# Shaping a nanobody against a RelE/ParE family toxin

The target was a type II toxin-antitoxin system RelE/ParE family toxin from Gammaproteobacteria: MASSYTLKVAPAAVWSLQDAESYKSHYIGIAQAATWSESLFLSSIQAISQDPARYRHNAILSDKGIALRERLSIEDDFRCLYDVDEEHRIIEILLFVSMKQDLEKMLYRYHVLS

The starting binder was a 124-residue nanobody (VHH): EVQLVESGGGLVQPGGSLRLSCAASGFSISGYTMGWFRQAPGQEREFVALISSVGLYTDYSDSAKGRFTISRDNAKNTVYLQMNSLKPEDTGVYFCAAQPPLWLGKRPSDYLYWGQGTQVTVSS

Structure prediction before any mutation:
Amino acid sequence: MASSYTLKVAPAAVWSLQDAESYKSHYIGIAQAATWSESLFLSSIQAISQDPARYRHNAILSDKGIALRERLSIEDDFRCLYDVDEEHRIIEILLFVSMKQDLEKMLYRYHVLS
Amino acid sequence: EVQLVESGGGLVQPGGSLRLSCAASGFSISGYTMGWFRQAPGQEREFVALISSVGLYTDYSDSAKGRFTISRDNAKNTVYLQMNSLKPEDTGVYFCAAQPPLWLGKRPSDYLYWGQGTQVTVSS
């Protein structure tokens, strides 16, 4: 029962999920897109909070020296990138990215990388 | 101008019920996590309940679970707290508050906008 971590949500995570919702609303409507995005967020933080170390570091980013973990939602075709500070017991949700998008480009687009 | 205005407080006997409302103006609550806090004299504000932006997630303090229900009507830009089986310990000023999008924090410091509060008094 791991509510011992503090959850932080980075601005990039907010912006990227809002952008995804806006895009989705074009296809499924505003109300359904809002429900979809909230459901994706909630399932992601629930899974990550239960065991933050469970999901592996992204291999492509690791090859570039960037140690960010990712949880994949196959159902939604999205990645949730996050980081864990075990010393301070902080989980930081960093970015939501479609599995169809160029991950490195999206990290720069939302200013996760400088 | 961002404003949250609570209403529905009052004096009620133990075991009674009240329904609090929180009307927002100057922004749409549809993008925000909304919460209720309460404060008894000489105490810090304490978390009561929160509800996510479309209502898929709710959470309650231990003292509120099973007795209180948070809800929202985004079309009316309003948040509610239904309080049943009220006890003297529930007495205090109840505040509505808004948290940044996607945040689900329970600490007062996690919230950006606050109402002025409505008094709830549970006494025989």
């Amino acid at each position: 029962m791991a509510s011992s971590y503090t959850l932080k949500v980075a601005p990039a995570a907010v912006w990227s999920l809002q952008d995804a919702e806006s895009y989705k609303s074009h296809y499924i409507g505003i109300a359904q897109a809002a429900t979809w995005s909230e459901s994706l967020f909630l399932s992601s933080i629930q899974a990550i909070s239960q065991d933050p170390a469970r999901y592996r570091h992204n291999a492509i980013l690791s090859d570039k020296g960037i140690a960010l973990r990712e949880r994949l939602s196959i159902e939604d075709d999205f990645r949730c990138l996050y980081d864990v500070d075990e010393e301070h017991r902080i989980i930081e949700i960093l970015l939501f990215v479609s599995m169809k998008q160029d991950l490195e480009k999206m990290l720069y687009r939302y200013h996760v990388l400088s | 101008e961002v404003q949250l205005v609570e209403s529905g407080g009052g004096l009620v006997q133990p075991g009674g019920s009240l329904r609090l409302s929180c009307a927002a103006s100057g922004f749409s609550i549809s993008g925000y996590t909304m919460g209720w806090f309460r404060q008894a004299p000489g105490q810090e504000r304490e978390f009561v309940a929160l509800i996510s932006s479309v209502g898929l997630y709710t959470d309650y303090s231990d003292s509120a679970k099973g007795r209180f229900t948070i809800s929202r009507d985004n079309a009316k830009n309003t948040v509610y707290l239904q309080m049943n089986s009220l006890k003297p310990e529930d007495t205090g000023v109840y505040f509505c508050a808004a948290q940044p999008p996607l945040w689900l924090g329970k600490r007062p410091s996690d919230y950006l906008y606050w109402g002025q509060g409505t008094q709830v008094t549970v006494s025989s």

The site was mostly helical. It included target residues V14, L17, Q18 and E21, a second helical stretch from A34 to I45, and the strand residue V9. In the starting model, the binder's CDR2 loop hydrogen-bonded to target E38 through residues 52 to 56, while its Y57 lay against target L42. In CDR3, binder L102, W103 and L104 covered a hydrophobic patch formed by target V9, V14, L17 and F41. Numbering is sequential along each chain and follows no antibody scheme.

Every structure and outcome described here came from computation, and none was measured. Each mutant was built on the best design so far and compared with it.

## The CDR2 turn and the CDR3 patch

Modelled with the target, the G55→D mutant appeared to be a far weaker binder. Binder G55 had made a backbone hydrogen bond to target E38, and with aspartate there the complex could not be placed reliably. One negative charge beside another was a likely cause, although the turn may also have needed glycine's flexibility. Glycine stayed.

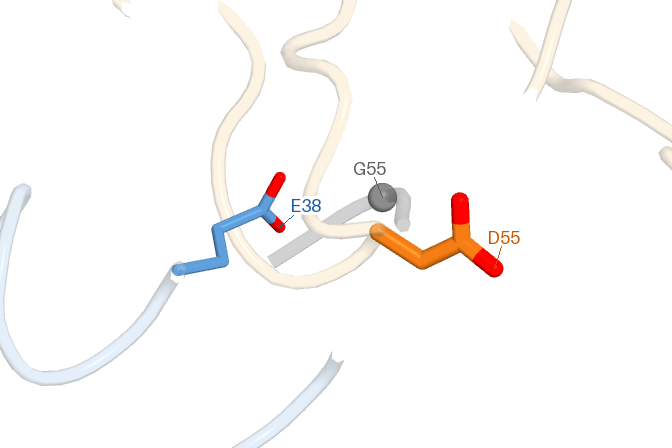
G55→D laid onto the earlier design's pose, with the old side chain gray, the new one orange and target E38 blue. Here and below, any dashes link polar atoms that lie close in one sampled model; the description keeps to bonds found in a majority of the models.

The L102→F mutant was predicted to bind far more strongly than the starting design. Leucine had touched target V9, V14, L17 and F41, and phenylalanine kept all but V9. The gain thus involved no new partners, which suggests that the broad aromatic ring filled the same patch better. This became the best design so far.

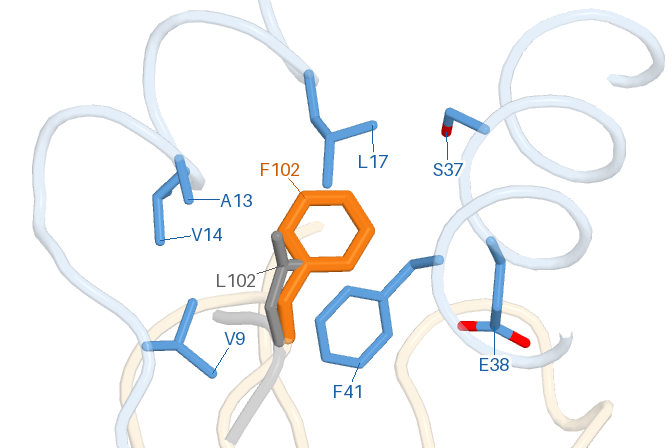
L102→F among target V9, V14, L17 and F41.

For Y57→N, the computed effect on binding was strongly unfavorable. The binder's tyrosine had rested on target L42, whereas the mutant had no dependable pose. Asparagine is short and polar, and probably could not cover a leucine as the ring had. Y57 was retained.

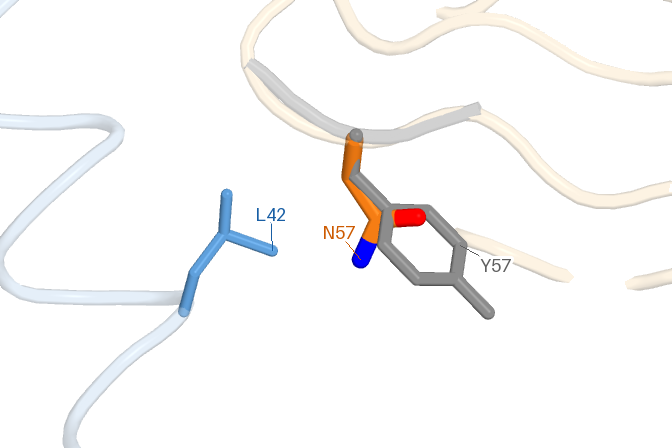
Y57→N beside target L42.

With L56→H, the target was expected to be held far more weakly. Binder L56 had packed against target E38, S39 and L42 while its backbone bonded to E38. Histidine left the binding arrangement uncertain, perhaps because a rigid, polar ring fitted poorly where an aliphatic chain had lain. The swap was dropped.

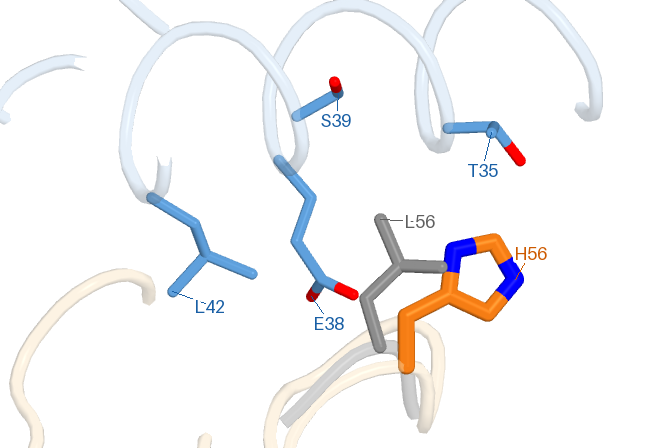
L56→H near target E38, S39 and L42.

The V54→H + P101→V mutant looked like a weaker binder in the modelled complex. Binder H54 kept the contact with target A34 and the backbone bond to E38, but lost valine's packing against E38. In CDR3, proline had sat against target V14, while valine only grazed V14 and Q18. Either loss could have mattered, and neither swap was carried forward.

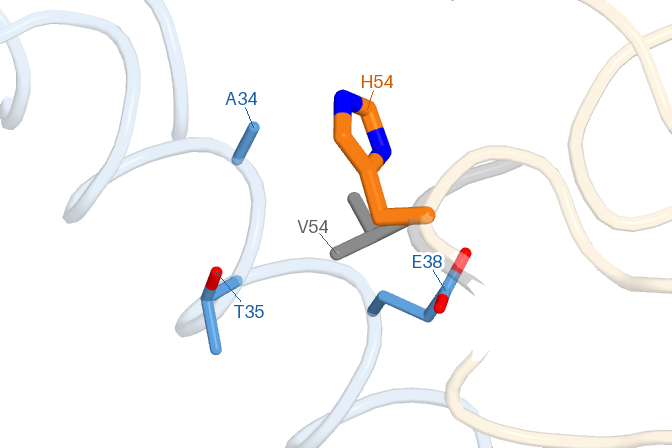
V54→H beside target A34, T35 and E38.

The F102→V mutant was a far weaker predicted binder than the best design so far. The binder's ring had spanned target V14, L17 and F41, and no trustworthy complex emerged with valine. Hydrophobic character alone seemed insufficient, presumably because so short a side chain could not reach across the patch. F102 stayed.

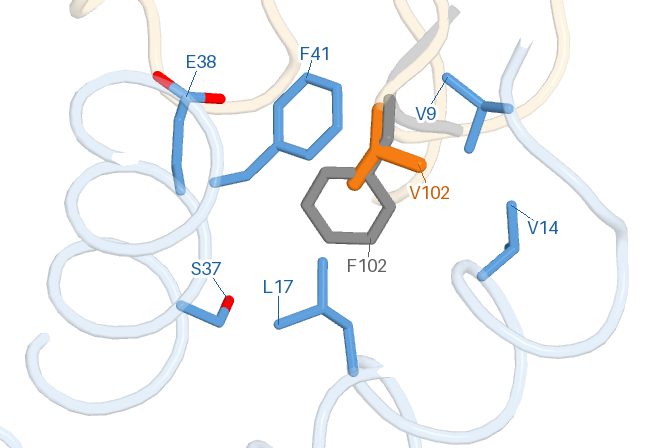
F102→V facing target V14, L17 and F41.

## Around target E38

The L56→D swap was computed to be highly unfavorable for binding and was discarded. Leucine's packing on target E38, S39 and L42 gave way to an unresolved pose. Aspartate would remove nonpolar surface and bring a negative charge close to E38, both plausible penalties.

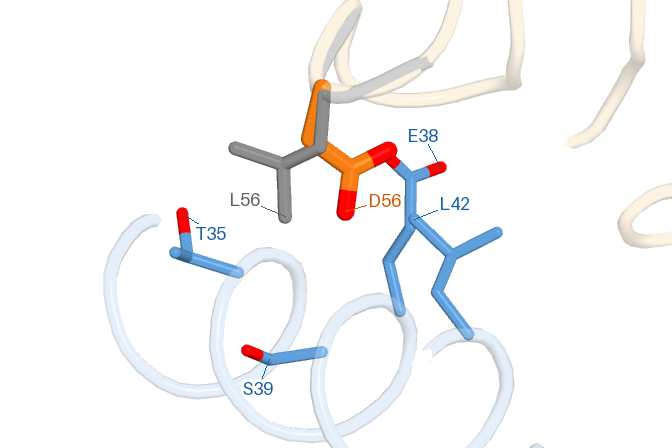
L56→D laid onto the earlier design's pose, near target E38, S39 and L42.

Had V54→N + L56→H been adopted, the predicted hold on the target would have been far weaker. The binder's valine and leucine had flanked target E38, reaching A34 on one side and S39 and L42 on the other. The more polar pair could not be positioned with confidence. Since L56→H alone had already carried a large penalty, this mutant said little about asparagine at 54.

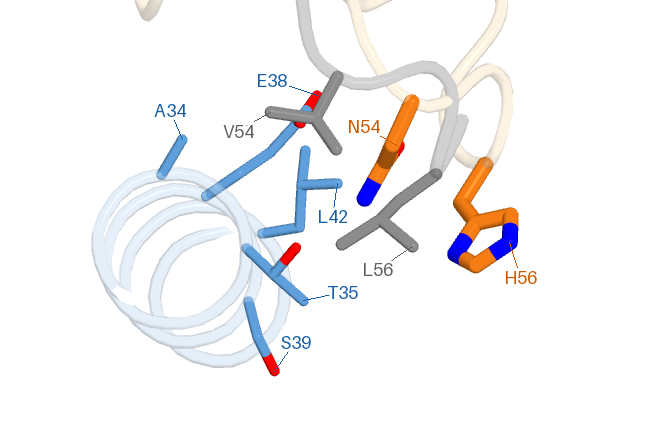
V54→N + L56→H around target A34, E38, S39 and L42.

In its modelled complex, the S52→T + P101→A mutant appeared to be a stronger binder. Binder T52 preserved serine's hydrogen bond to target E38 and added packing against it, as suits a side chain with both a hydroxyl and a methyl group. Binder A101 only brushed target V14 and Q18, where proline had packed on V14. The extra packing or a more flexible CDR3 may have helped, but neither swap was tested alone. Both entered the best design so far.

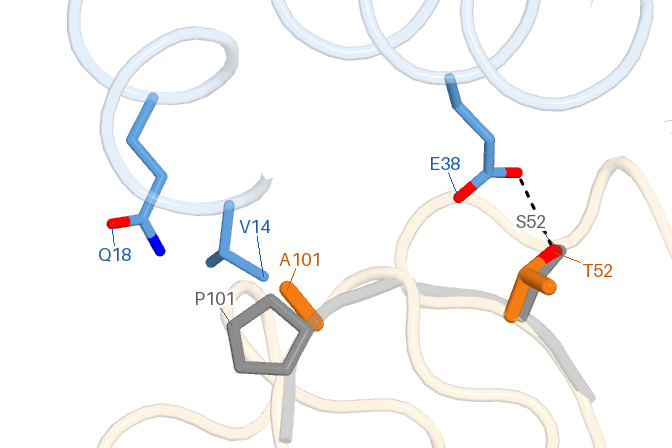
S52→T + P101→A with target V14, Q18 and E38.

## CDR3 against target V14 and F41

The F102→I mutant was predicted to bind far more weakly than the best design so far. Binder F102 by now touched target S37 as well as V14, L17 and F41, and isoleucine yielded no reliable pose. Like valine, it branches close to the backbone and lacks a flat face, so it probably could not stand in for the ring. It was set aside.

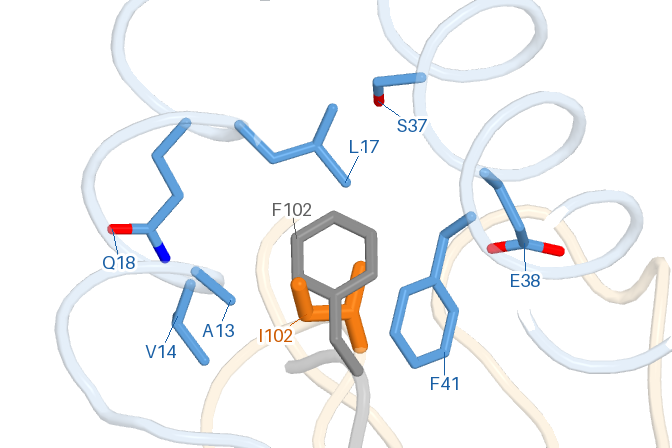
F102→I among target V14, L17, S37 and F41.

The reversal F102→L had a strongly unfavorable effect on computed binding. Leucine still reached target V14, L17 and F41, but lost S37. Phenylalanine had now been preferred to leucine in two backgrounds and was kept. The similar contacts suggest that how fully a side chain fills a patch can matter as much as which residues it touches.

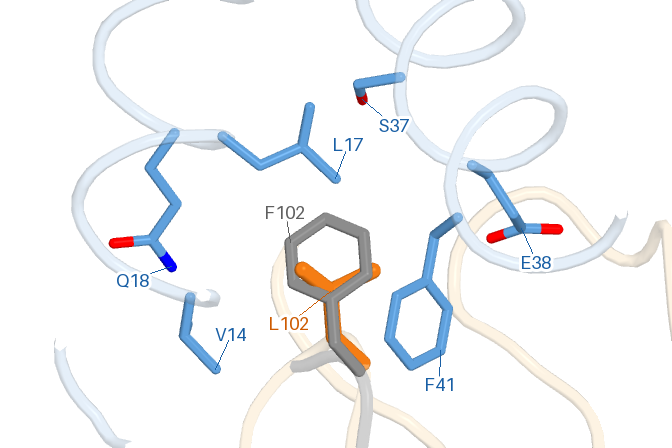
F102→L against target V14, L17, S37 and F41.

With W103→Y, the target was expected to be held about as tightly as before. The binder's tryptophan was by then only skimming target V9 and V14, while tyrosine packed against V14. That closer contact brought no clear advantage, so W103 remained.

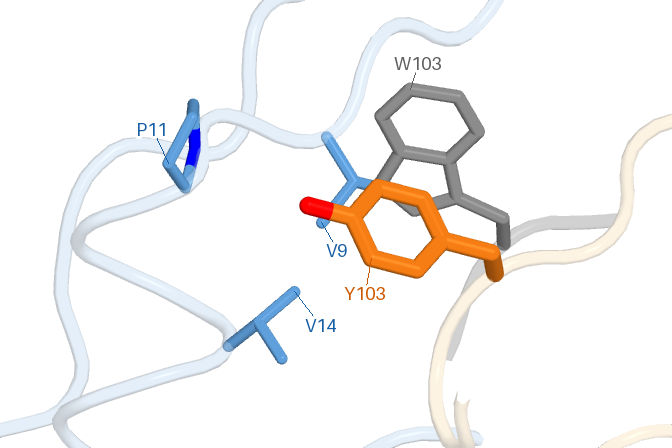
W103→Y near target V9, P11 and V14.

The W103→I mutant, modelled with the target, seemed about the same as a binder. Isoleucine also replaced tryptophan's glancing contacts with packing on target V14, and neighboring binder L104 gained contact with target F41. Position 103 apparently did not require an aromatic ring, but the swap was not adopted.

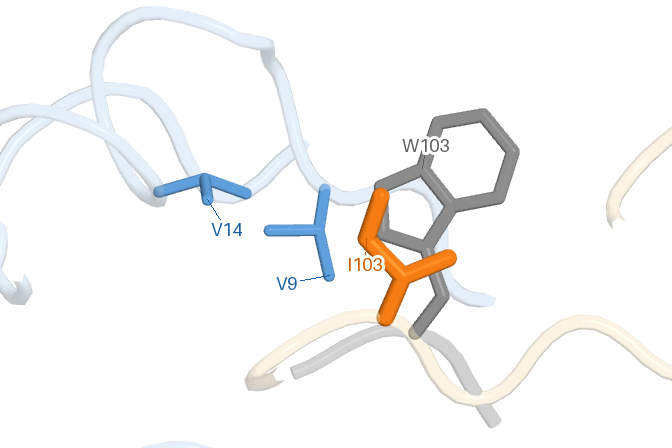
W103→I beside target V9 and V14.

## Side chains facing target E38 and V14

The T52→N mutant was a far weaker predicted binder than the best design so far. Binder T52 had both hydrogen-bonded to and packed against target E38, and asparagine left the pose in doubt. An amide can donate hydrogen bonds too, but its greater reach and different geometry probably did not suit a place that accepted serine and threonine. T52 stayed.

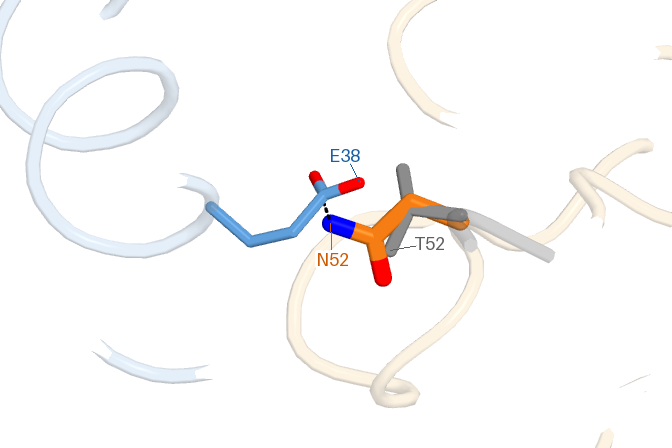
T52→N next to target E38.

For W103→T, the computed effect on binding was favorable. Threonine made only light contact with target V9 and V14, as tryptophan had, and also grazed F41, while binder L104 settled against that same target residue. The isoleucine mutant had gained this L104 contact without benefit, so the contacts did not fully explain the result. T103 became part of the best design so far.

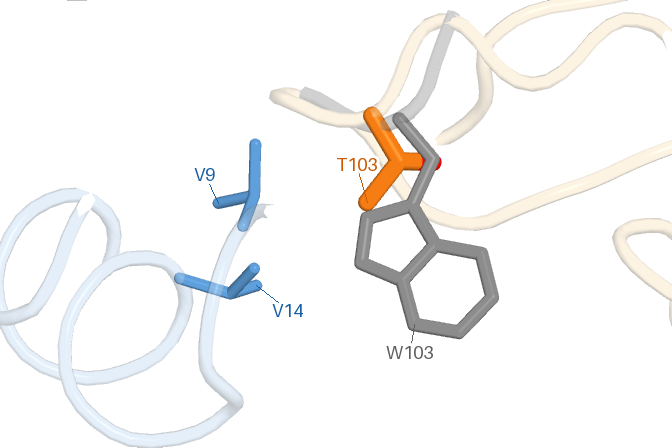
W103→T near target V9 and V14.

Had F102→Q been adopted, the modelled grip on the target would have been far weaker. With the binder's ring no longer available to target V14, L17, S37 and F41, no convincing complex was found. Glutamine has length, but burying its polar amide in a largely hydrophobic patch was probably costly.

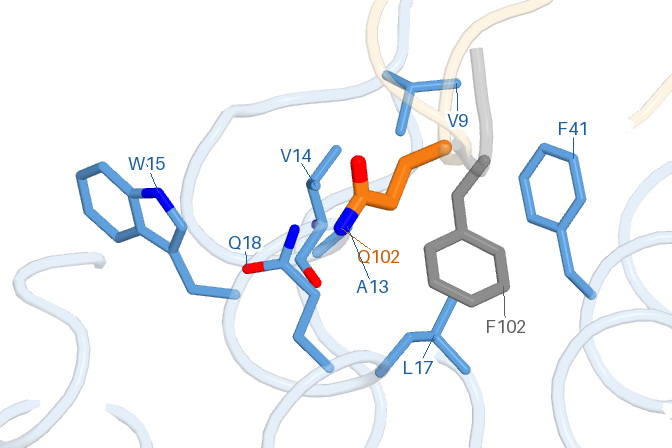
F102→Q laid onto the earlier design's pose, among target V14, L17 and F41.

## CDR2 between target E21 and L42

Modelled in the complex, the S53→Y mutant appeared to be a weaker binder. Binder S53 had bonded to target E38 through both backbone and side chain. Tyrosine kept the backbone bond, hydrogen-bonded to target E21 and S37, and packed against E21 and A34. However, the side-chain bond to E38 disappeared, as did binder T52's packing there. The new contacts seemingly could not repay these losses, and serine stayed.

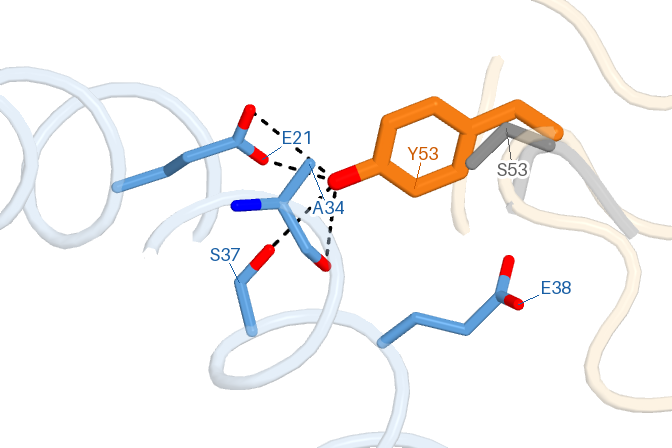
S53→Y with target E21, A34, S37 and E38.

The S53→R + L56→R mutant was predicted to bind more weakly than the best design so far. Binder R53 formed a salt bridge with target E21 but gave up serine's side-chain bond to E38. Binder R56 still lay against target E38 and hydrogen-bonded to S39, yet lost leucine's packing on S39 and L42. Both backbone bonds to E38 survived, while binder T52's packing did not. The swaps could not be judged separately, but added charge complementarity was apparently not enough, and the pair was dropped.

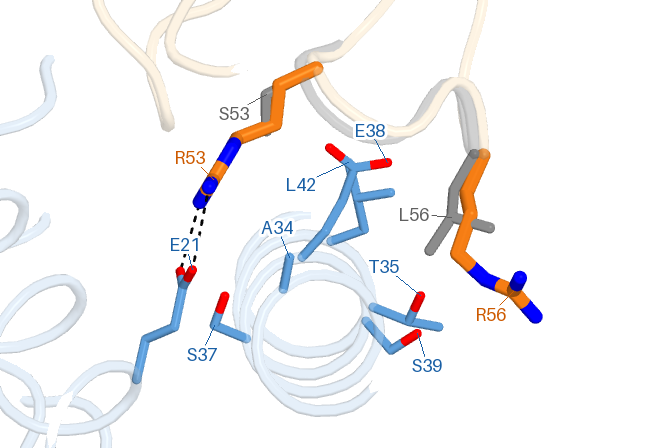
S53→R + L56→R near target E21, E38, S39 and L42.

The L56→I swap was about neutral for computed binding. Isoleucine reproduced leucine's backbone bond to target E38 and its packing on E38, S39 and L42. This suggested that an aliphatic chain of that size mattered more than its exact branching. Leucine was retained.

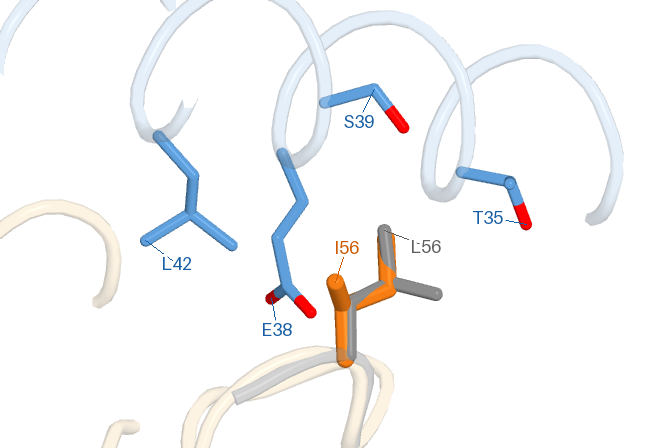
L56→I beside target E38, S39 and L42.

## The interface as a whole

The best design overall carried S52→T + P101→A + L102→F + W103→T and was predicted to bind far more strongly than the start, with a confidently modelled interface.

Its sequence was: EVQLVESGGGLVQPGGSLRLSCAASGFSISGYTMGWFRQAPGQEREFVALITSVGLYTDYSDSAKGRFTISRDNAKNTVYLQMNSLKPEDTGVYFCAAQPAFTLGKRPSDYLYWGQGTQVTVSS

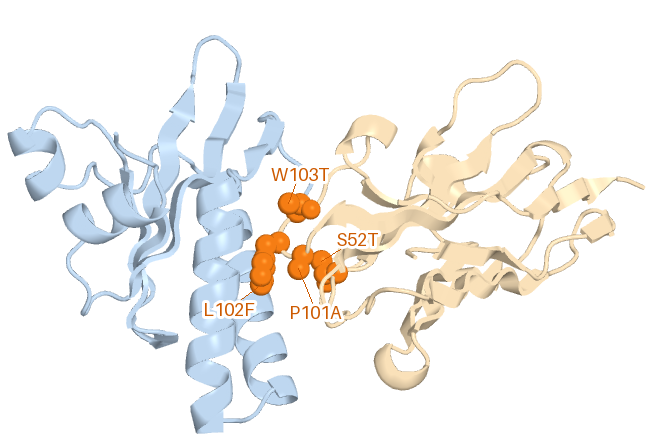
The whole final complex, with the target pale blue, the binder pale orange and the side chains that differ from the start as orange spheres.

The predictions favored a binder that wrapped CDR2 closely around target E38. That meant small hydroxyl side chains at binder positions 52 and 53, glycine at 55, and backbone hydrogen bonds from 53 through 56. Valine at 54, changed only alongside other swaps, and leucine or isoleucine at 56 supplied nonpolar flanks. Binder Y57 covered target L42 and, in the final model, also hydrogen-bonded to the backbone of target M1.

In CDR3, the predictions strongly favored phenylalanine at 102 against target V14, L17, S37 and F41, with binder L104 also resting on F41. Position 103 was more tolerant, and threonine did best among the residues tried. Alanine at 101 was compatible with the interface, though its own contribution remained unknown.

The models argued against aspartate at binder positions 55 and 56, histidine at 56, asparagine at 52 or 57, and aliphatic or polar replacements for the ring at 102. They also disfavored reaching for target E21 with a large side chain at 53 at the expense of the close fit around E38.